# Editing a minibinder against a helix-turn-helix regulator

The starting design is a 92-residue minibinder that lays two helices against a helix-turn-helix transcriptional regulator from Bacillales.

Target sequence: MNEMSEKIRIALIKKGMTLTQLAEKMGVSQPNLSKKLKRNNFNEEELRRIAKLLDMKYEAYFVMGDGTKI

Starting binder: SEEEVEEGAEEDIRFTVRYLAKRLEKDPGAEKEVLELIEKQAKGLPSENLMRKFVKALAKVGLLAKIVRRAEREGLMSEAPEFFEAAAKLLQ

This is the structural model for those sequences.
Amino acid sequence: MNEMSEKIRIALIKKGMTLTQLAEKMGVSQPNLSKKLKRNNFNEEELRRIAKLLDMKYEAYFVMGDGTKI
Amino acid sequence: SEEEVEEGAEEDIRFTVRYLAKRLEKDPGAEKEVLELIEKQAKGLPSENLMRKFVKALAKVGLLAKIVRRAEREGLMSEAPEFFEAAAKLLQ
Repeated sequence: MNEMSEKIRIALIKKGMTLTQLAEKMGVSQPNLSKKLKRNNFNEEELRRIAKLLDMKYEAYFVMGDGTKI
Repeated sequence: SEEEVEEGAEEDIRFTVRYLAKRLEKDPGAEKEVLELIEKQAKGLPSENLMRKFVKALAKVGLLAKIVRRAEREGLMSEAPEFFEAAAKLLQ
């Protein structure tokens, strides 16, 4: 989870979007979004919203010792 | 505040430039894609000051001259005139 902010920044780059543009689409201030990135302070609802705005899918699962995903 | 907005944008610029430089270092075949992403990022910058910082960061990692040369060959400089004006000023 400490690397989720890095994944968000990479996703923005691949979509050709700046942090300022994402903040505008989310309806939040860019400084607020920047602070959340620094703190890695996104809950799952926020991550799903970001994925939707970027036209991406957000998936999460646990992997068991035998490789089964839930 | 304007200072907080600029700080966040500068961090975004630094991360973006480093990521793209690393990607191109590991895969030189991605040059076209990397240059297109750089142009899209430039179009998303809200100020001339941030544009200058973006251009400086690209120069620092050795990508700026490549972008300008490719855009000249392909006749694309008019699509991001503020970026290429800042780039020309830095490269002279």

Nothing here rests on measurement: every structure and every effect on binding is predicted.

Early in binder helix 1, Glu4 pairs with target Lys35, while Glu7 and Glu11 pair with target Lys38. Further along, the binder's Phe15, Thr16, Tyr19 and Leu20 gather around target Ile13. Binder helix 2 follows the target's loop from Gly16 to Thr18.

Each candidate is made from the template, the best design so far, and its edits carry forward only if predicted binding improves. Residues belong to the binder unless marked as the target's.

## What do Glu4 to Tyr and Glu7 to Trp do?

Predicted binding is reduced. Tyr4 only grazes target Pro31, and Trp7 rests against target Lys38. Both salt bridges disappear, as do hydrogen bonds from Val5 and Asp12, suggesting that acids suit this lysine-bearing surface better than aromatic rings.

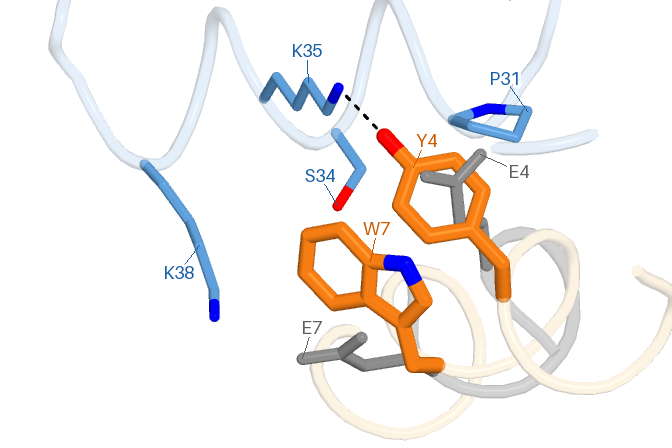
Glu4 to Tyr and Glu7 to Trp near target Pro31, Lys35 and Lys38, with old side chains gray, new ones orange and target residues blue. Throughout, dashed lines are the polar contacts of just the one model drawn; the text counts only contacts that most of the models share.

## How do Glu11 to Asp and Lys40 to Met fare?

Predicted binding is essentially unchanged. The shorter Asp11 still reaches target Lys38, and Met40 lies against target Gly16 just as lysine does. The template stays.

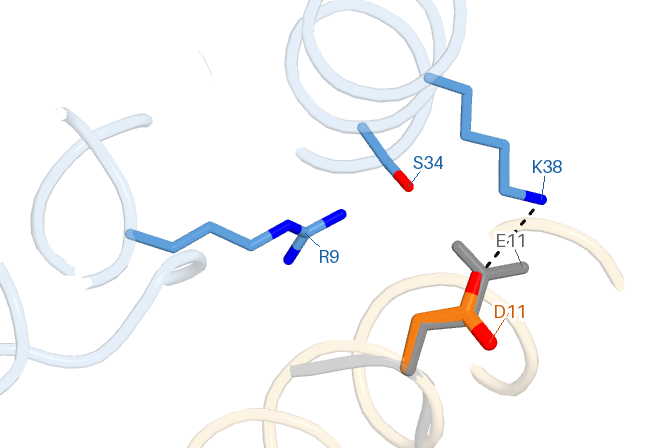
Glu11 to Asp beside target Arg9, Ser34 and Lys38.

## What about Ala9 to Ser and Glu11 to Trp?

Predicted binding is improved, and this candidate becomes the template. Ser9's hydroxyl turns a marginal contact with target Gln30 into a hydrogen bond. Trp11 trades a salt bridge for broad packing against target Arg9, Leu19, Ser34, Leu37 and Lys38, plus a backbone hydrogen bond to that arginine. These gains apparently outweigh losing Glu7's salt bridge too, though neither edit can be credited alone.

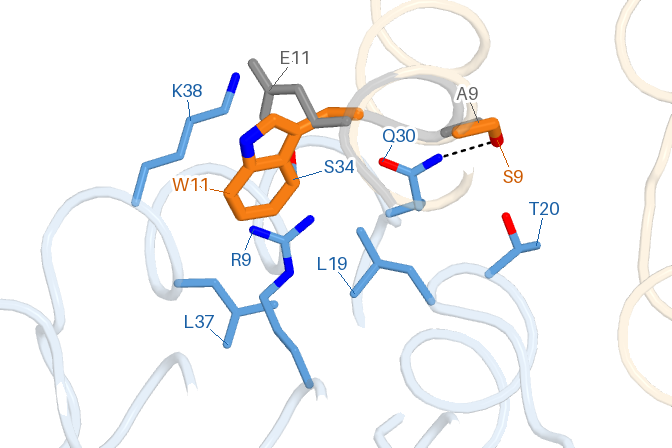
Ala9 to Ser and Glu11 to Trp among target Arg9, Leu19, Gln30 and Lys38.

## What follows from Ser9 to Phe and Lys40 to Arg?

Predicted binding is sharply reduced, with no reliable placement of the binder. Phenylalanine lacks the hydroxyl that bonds to target Gln30 and may be too bulky, but Arg40 could also disturb the contact with target Gly16.

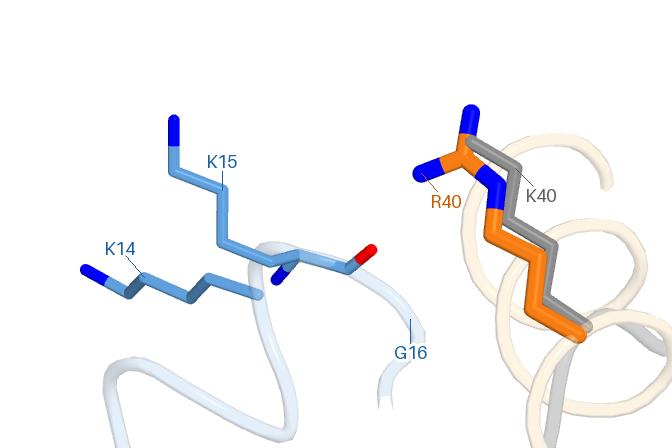
Lys40 to Arg, overlaid on the template's pose near target Lys14, Lys15 and Gly16.

## What does Glu4 to Asp do?

This single edit greatly reduces predicted binding and leaves the binder's position uncertain. Glu4 lies against target Pro31 while pairing with target Lys35. Aspartate has the same charge but one less carbon, so reach may matter here.

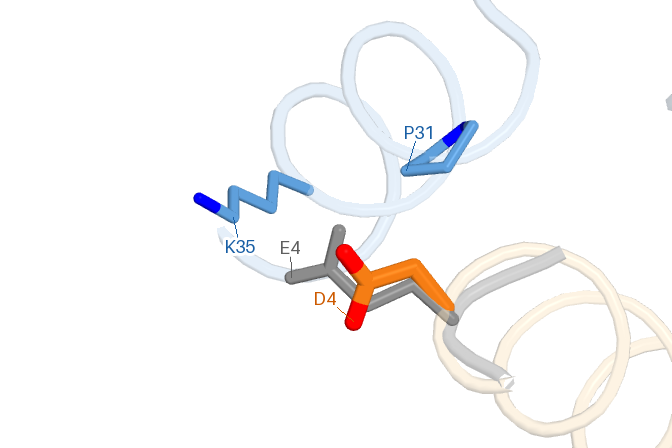
Glu4 to Asp beside target Pro31 and Lys35.

## What happens with Glu4 to Asp and Gly44 to Pro?

Predicted binding is again much reduced, and no convincing complex emerges. Proline could distort helix 2 where Gly44 skims target Thr18 and Gln21, but Asp4 alone already produces a large loss.

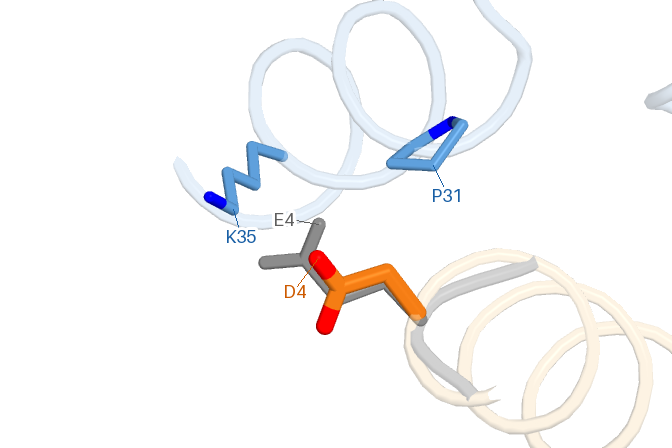
Glu4 to Asp in this paired candidate, with target Pro31 and Lys35.

## How does Gly8 to Glu fare?

There is a large reduction in predicted binding. Where glycine makes little contact, Glu8 hydrogen-bonds to target Ser34 and pairs with target Lys38. However, Val5 and Trp11 lose their backbone hydrogen bonds, and Trp11 leaves target Leu19. The added side chain may push helix 1 out of register.

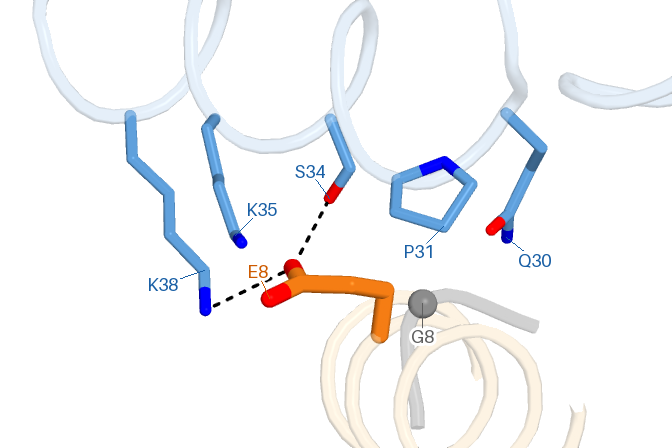
Gly8 to Glu among target Pro31, Ser34 and Lys38.

## What about Trp11 to Asp, Tyr19 to Trp, Leu37 to Met and Gly44 to Leu?

Together they reduce predicted binding. Asp11 replaces tryptophan's wide footprint with a salt bridge to target Lys38. Trp19 reaches target Lys14 as Met37 lets go of it, and Leu44 meets target Thr18. Meanwhile, Asp12 parts from target Leu19 and Leu20 from target Ile13. Lost hydrophobic packing is a plausible cause, though no edit is isolated.

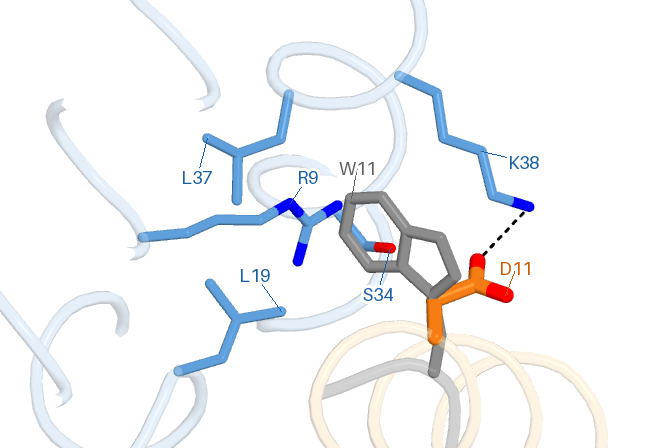
Trp11 to Asp facing target Arg9, Leu19, Leu37 and Lys38.

## What do Phe15 to His and Leu45 to Ser change?

Predicted binding is severely reduced, and the binder cannot be placed with confidence. In the template, Phe15 covers target Glu6, Arg9, Ile10 and Ile13, while Leu45 hardly meets target Thr18. Polar histidine probably suits the isoleucines poorly, although Ser45 may contribute.

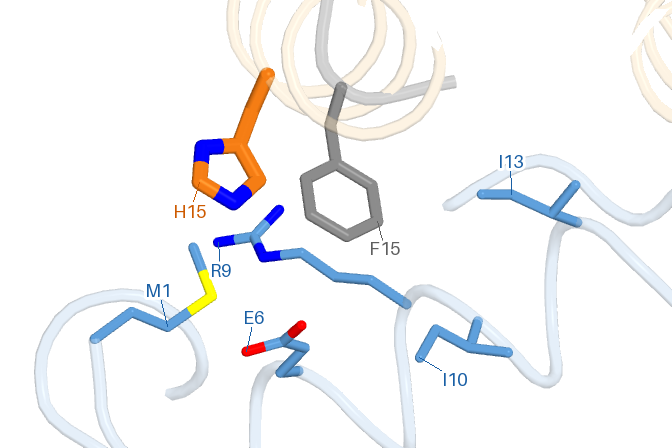
Phe15 to His near target Glu6, Arg9, Ile10 and Ile13.

## How do Val5 to Ala and Lys40 to His turn out?

They strongly reduce predicted binding, leaving no dependable model of the interface. Alanine offers target Pro31 less surface than valine, and a histidine ring may fit target Gly16 less well than a flexible chain. Either could be responsible.

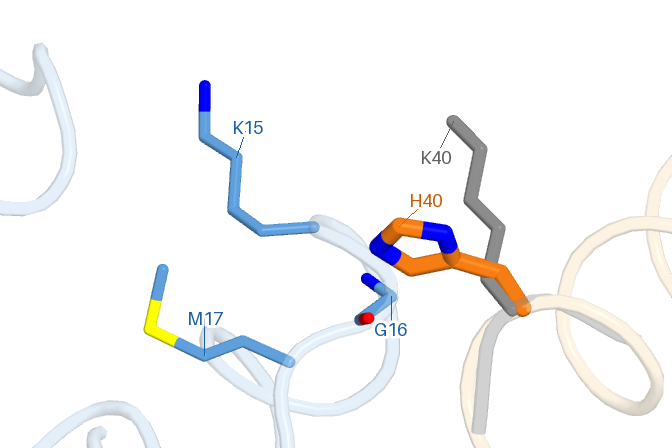
Lys40 to His, overlaid on the template's pose near target Lys15, Gly16 and Met17.

## What happens with Ser9 to Glu?

Predicted binding is improved, and Glu9 joins the template. It keeps the hydrogen bond to target Gln30 and adds others to target Thr20's side chain and the backbone of target Leu19 and Thr20. Those two residues begin a helix, where exposed backbone NH groups typically welcome a carboxylate, which likely explains the gain. Gly44 and Leu45 also engage target Thr18, and Asp12 pairs with target Arg9.

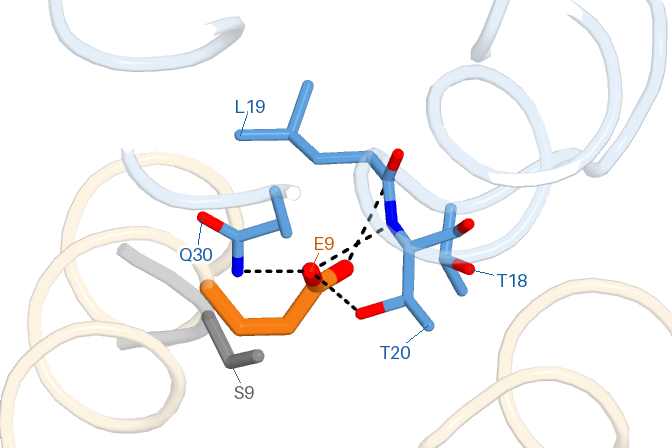
Ser9 to Glu beside target Thr18, Leu19, Thr20 and Gln30.

## What follows from Phe15 to Leu and Thr16 to Asn?

Predicted binding is heavily reduced, with no trustworthy pose to inspect. Both original residues touch target Ile13. Removing the aromatic ring and threonine's methyl group may leave that hydrophobic patch poorly covered.

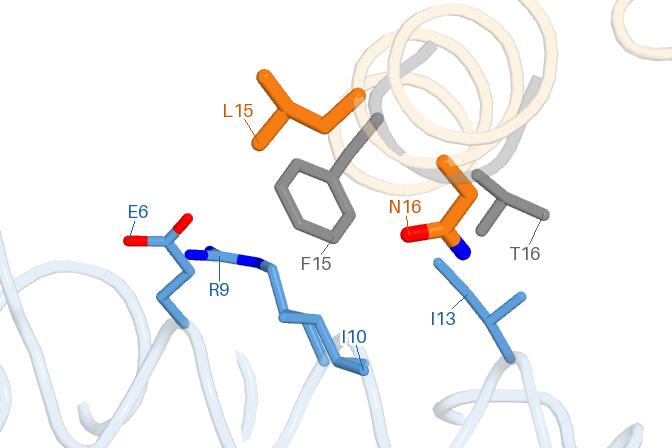
Phe15 to Leu and Thr16 to Asn near target Arg9, Ile10 and Ile13.

## What does Leu45 to Ser do alone?

It reduces predicted binding. This loop leucine now rests on target Thr18, whereas serine finds no lasting contact. Gly44's hydrogen bond to that threonine and Glu9's to target Leu19 also vanish, so leucine may steady the surrounding interface.

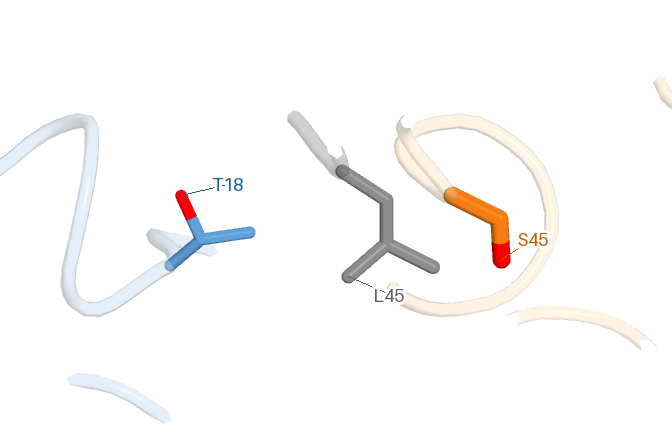
Leu45 to Ser beside target Thr18.

## What about Trp11 to Glu, Asp12 to His, Val34 to Ile and Ile38 to Val?

Predicted binding is improved, and all four edits enter the template. Glu11 gives up tryptophan's packing and restores the salt bridge to target Lys38. His12 swaps aspartate's salt bridge with target Arg9 for a hydrogen bond, adds another to the backbone of target Met17, and nestles among target Arg9, Leu12, Thr18 and Leu19.

Positions 34 and 38 in helix 2 make no consistent target contact before or after, though nearby Lys40 gains a hydrogen bond to the backbone of target Lys15. Histidine's mix of ring surface and polar atoms is a likely contributor, but it is not tested alone.

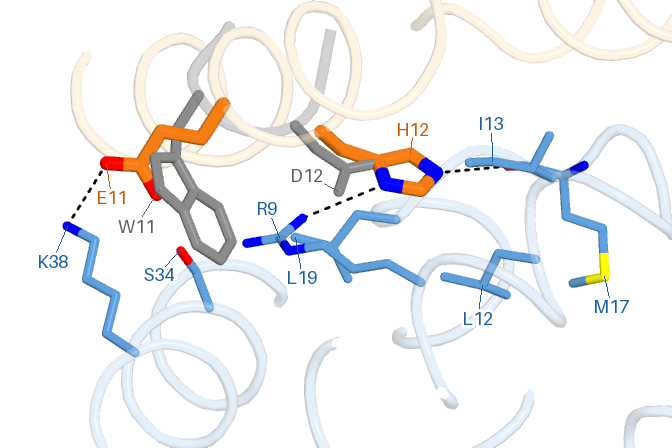
Asp12 to His and Trp11 to Glu among target Arg9, Leu12, Met17, Leu19 and Lys38.

## How do Phe15 to Tyr and Lys40 to Val fare?

This pair reduces predicted binding. Tyr15 keeps phenylalanine's packing partners, and Val40 still touches target Gly16 but loses the hydrogen bond to target Lys15. His12 also disengages from target Met17 and Thr18. A looser hold on this loop may outweigh new contacts from Glu11 and Gln41.

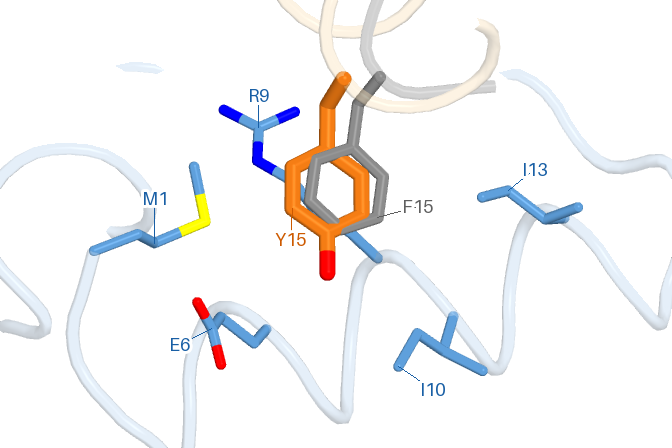
Phe15 to Tyr beside target Glu6, Arg9, Ile10 and Ile13.

## What do Glu4 to Gln and Glu9 to Asp change?

Predicted binding is greatly reduced. Gln4 preserves the contact with target Pro31, the only one Glu4 makes in this template. Asp9 still bonds to target Thr20 and Gln30, but both it and His12 lose contact with target Thr18 and Leu19. This points toward the shorter acid, without excluding an effect from the charge lost at position 4.

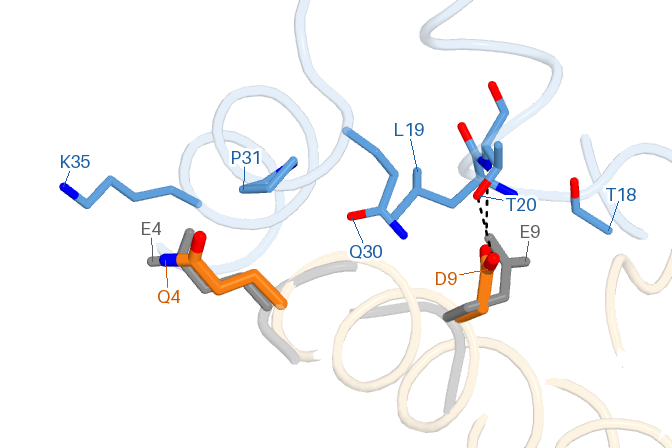
Glu9 to Asp and Glu4 to Gln near target Leu19, Thr20, Gln30 and Pro31.

## The resulting design

The best design overall carries Ala9 to Glu, Asp12 to His, Val34 to Ile and Ile38 to Val, with position 11 back at glutamate. Its predicted binding is greatly improved over the start, and its interface is modelled with confidence.

Final binder: SEEEVEEGEEEHIRFTVRYLAKRLEKDPGAEKEILELVEKQAKGLPSENLMRKFVKALAKVGLLAKIVRRAEREGLMSEAPEFFEAAAKLLQ

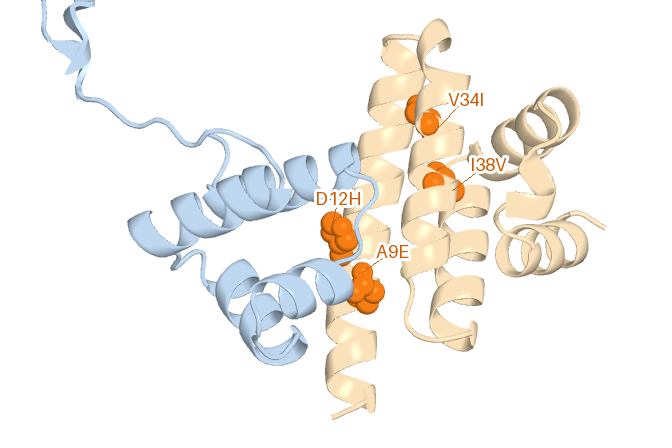
The final complex, with the target pale blue, the binder pale orange and side chains that differ from the start as orange spheres.

## What this target wants from a binder

The predictions favor glutamate at binder position 9, long enough to cap the target helix at Leu19 and Thr20. This is the only gain traced to a single edit. They also favor designs with His12 against the target's loop, Leu45 on target Thr18, and Phe15 over target Ile10 and Ile13, supported by Thr16, Tyr19 and Leu20.

Near the binder's N-terminus, the favored arrangement has Glu4 and Val5 on target Pro31, with Glu7 and Glu11 facing target Lys38. Position 11 looks adaptable, since tryptophan also features in an improved candidate. At position 40, a flexible chain such as lysine or methionine appears acceptable.

The predictions argue against aspartate at position 4, glutamate at position 8 and serine at position 45. Combined edits also caution against replacing Phe15, shortening Glu9, or putting aromatic rings at positions 4, 7 and 9.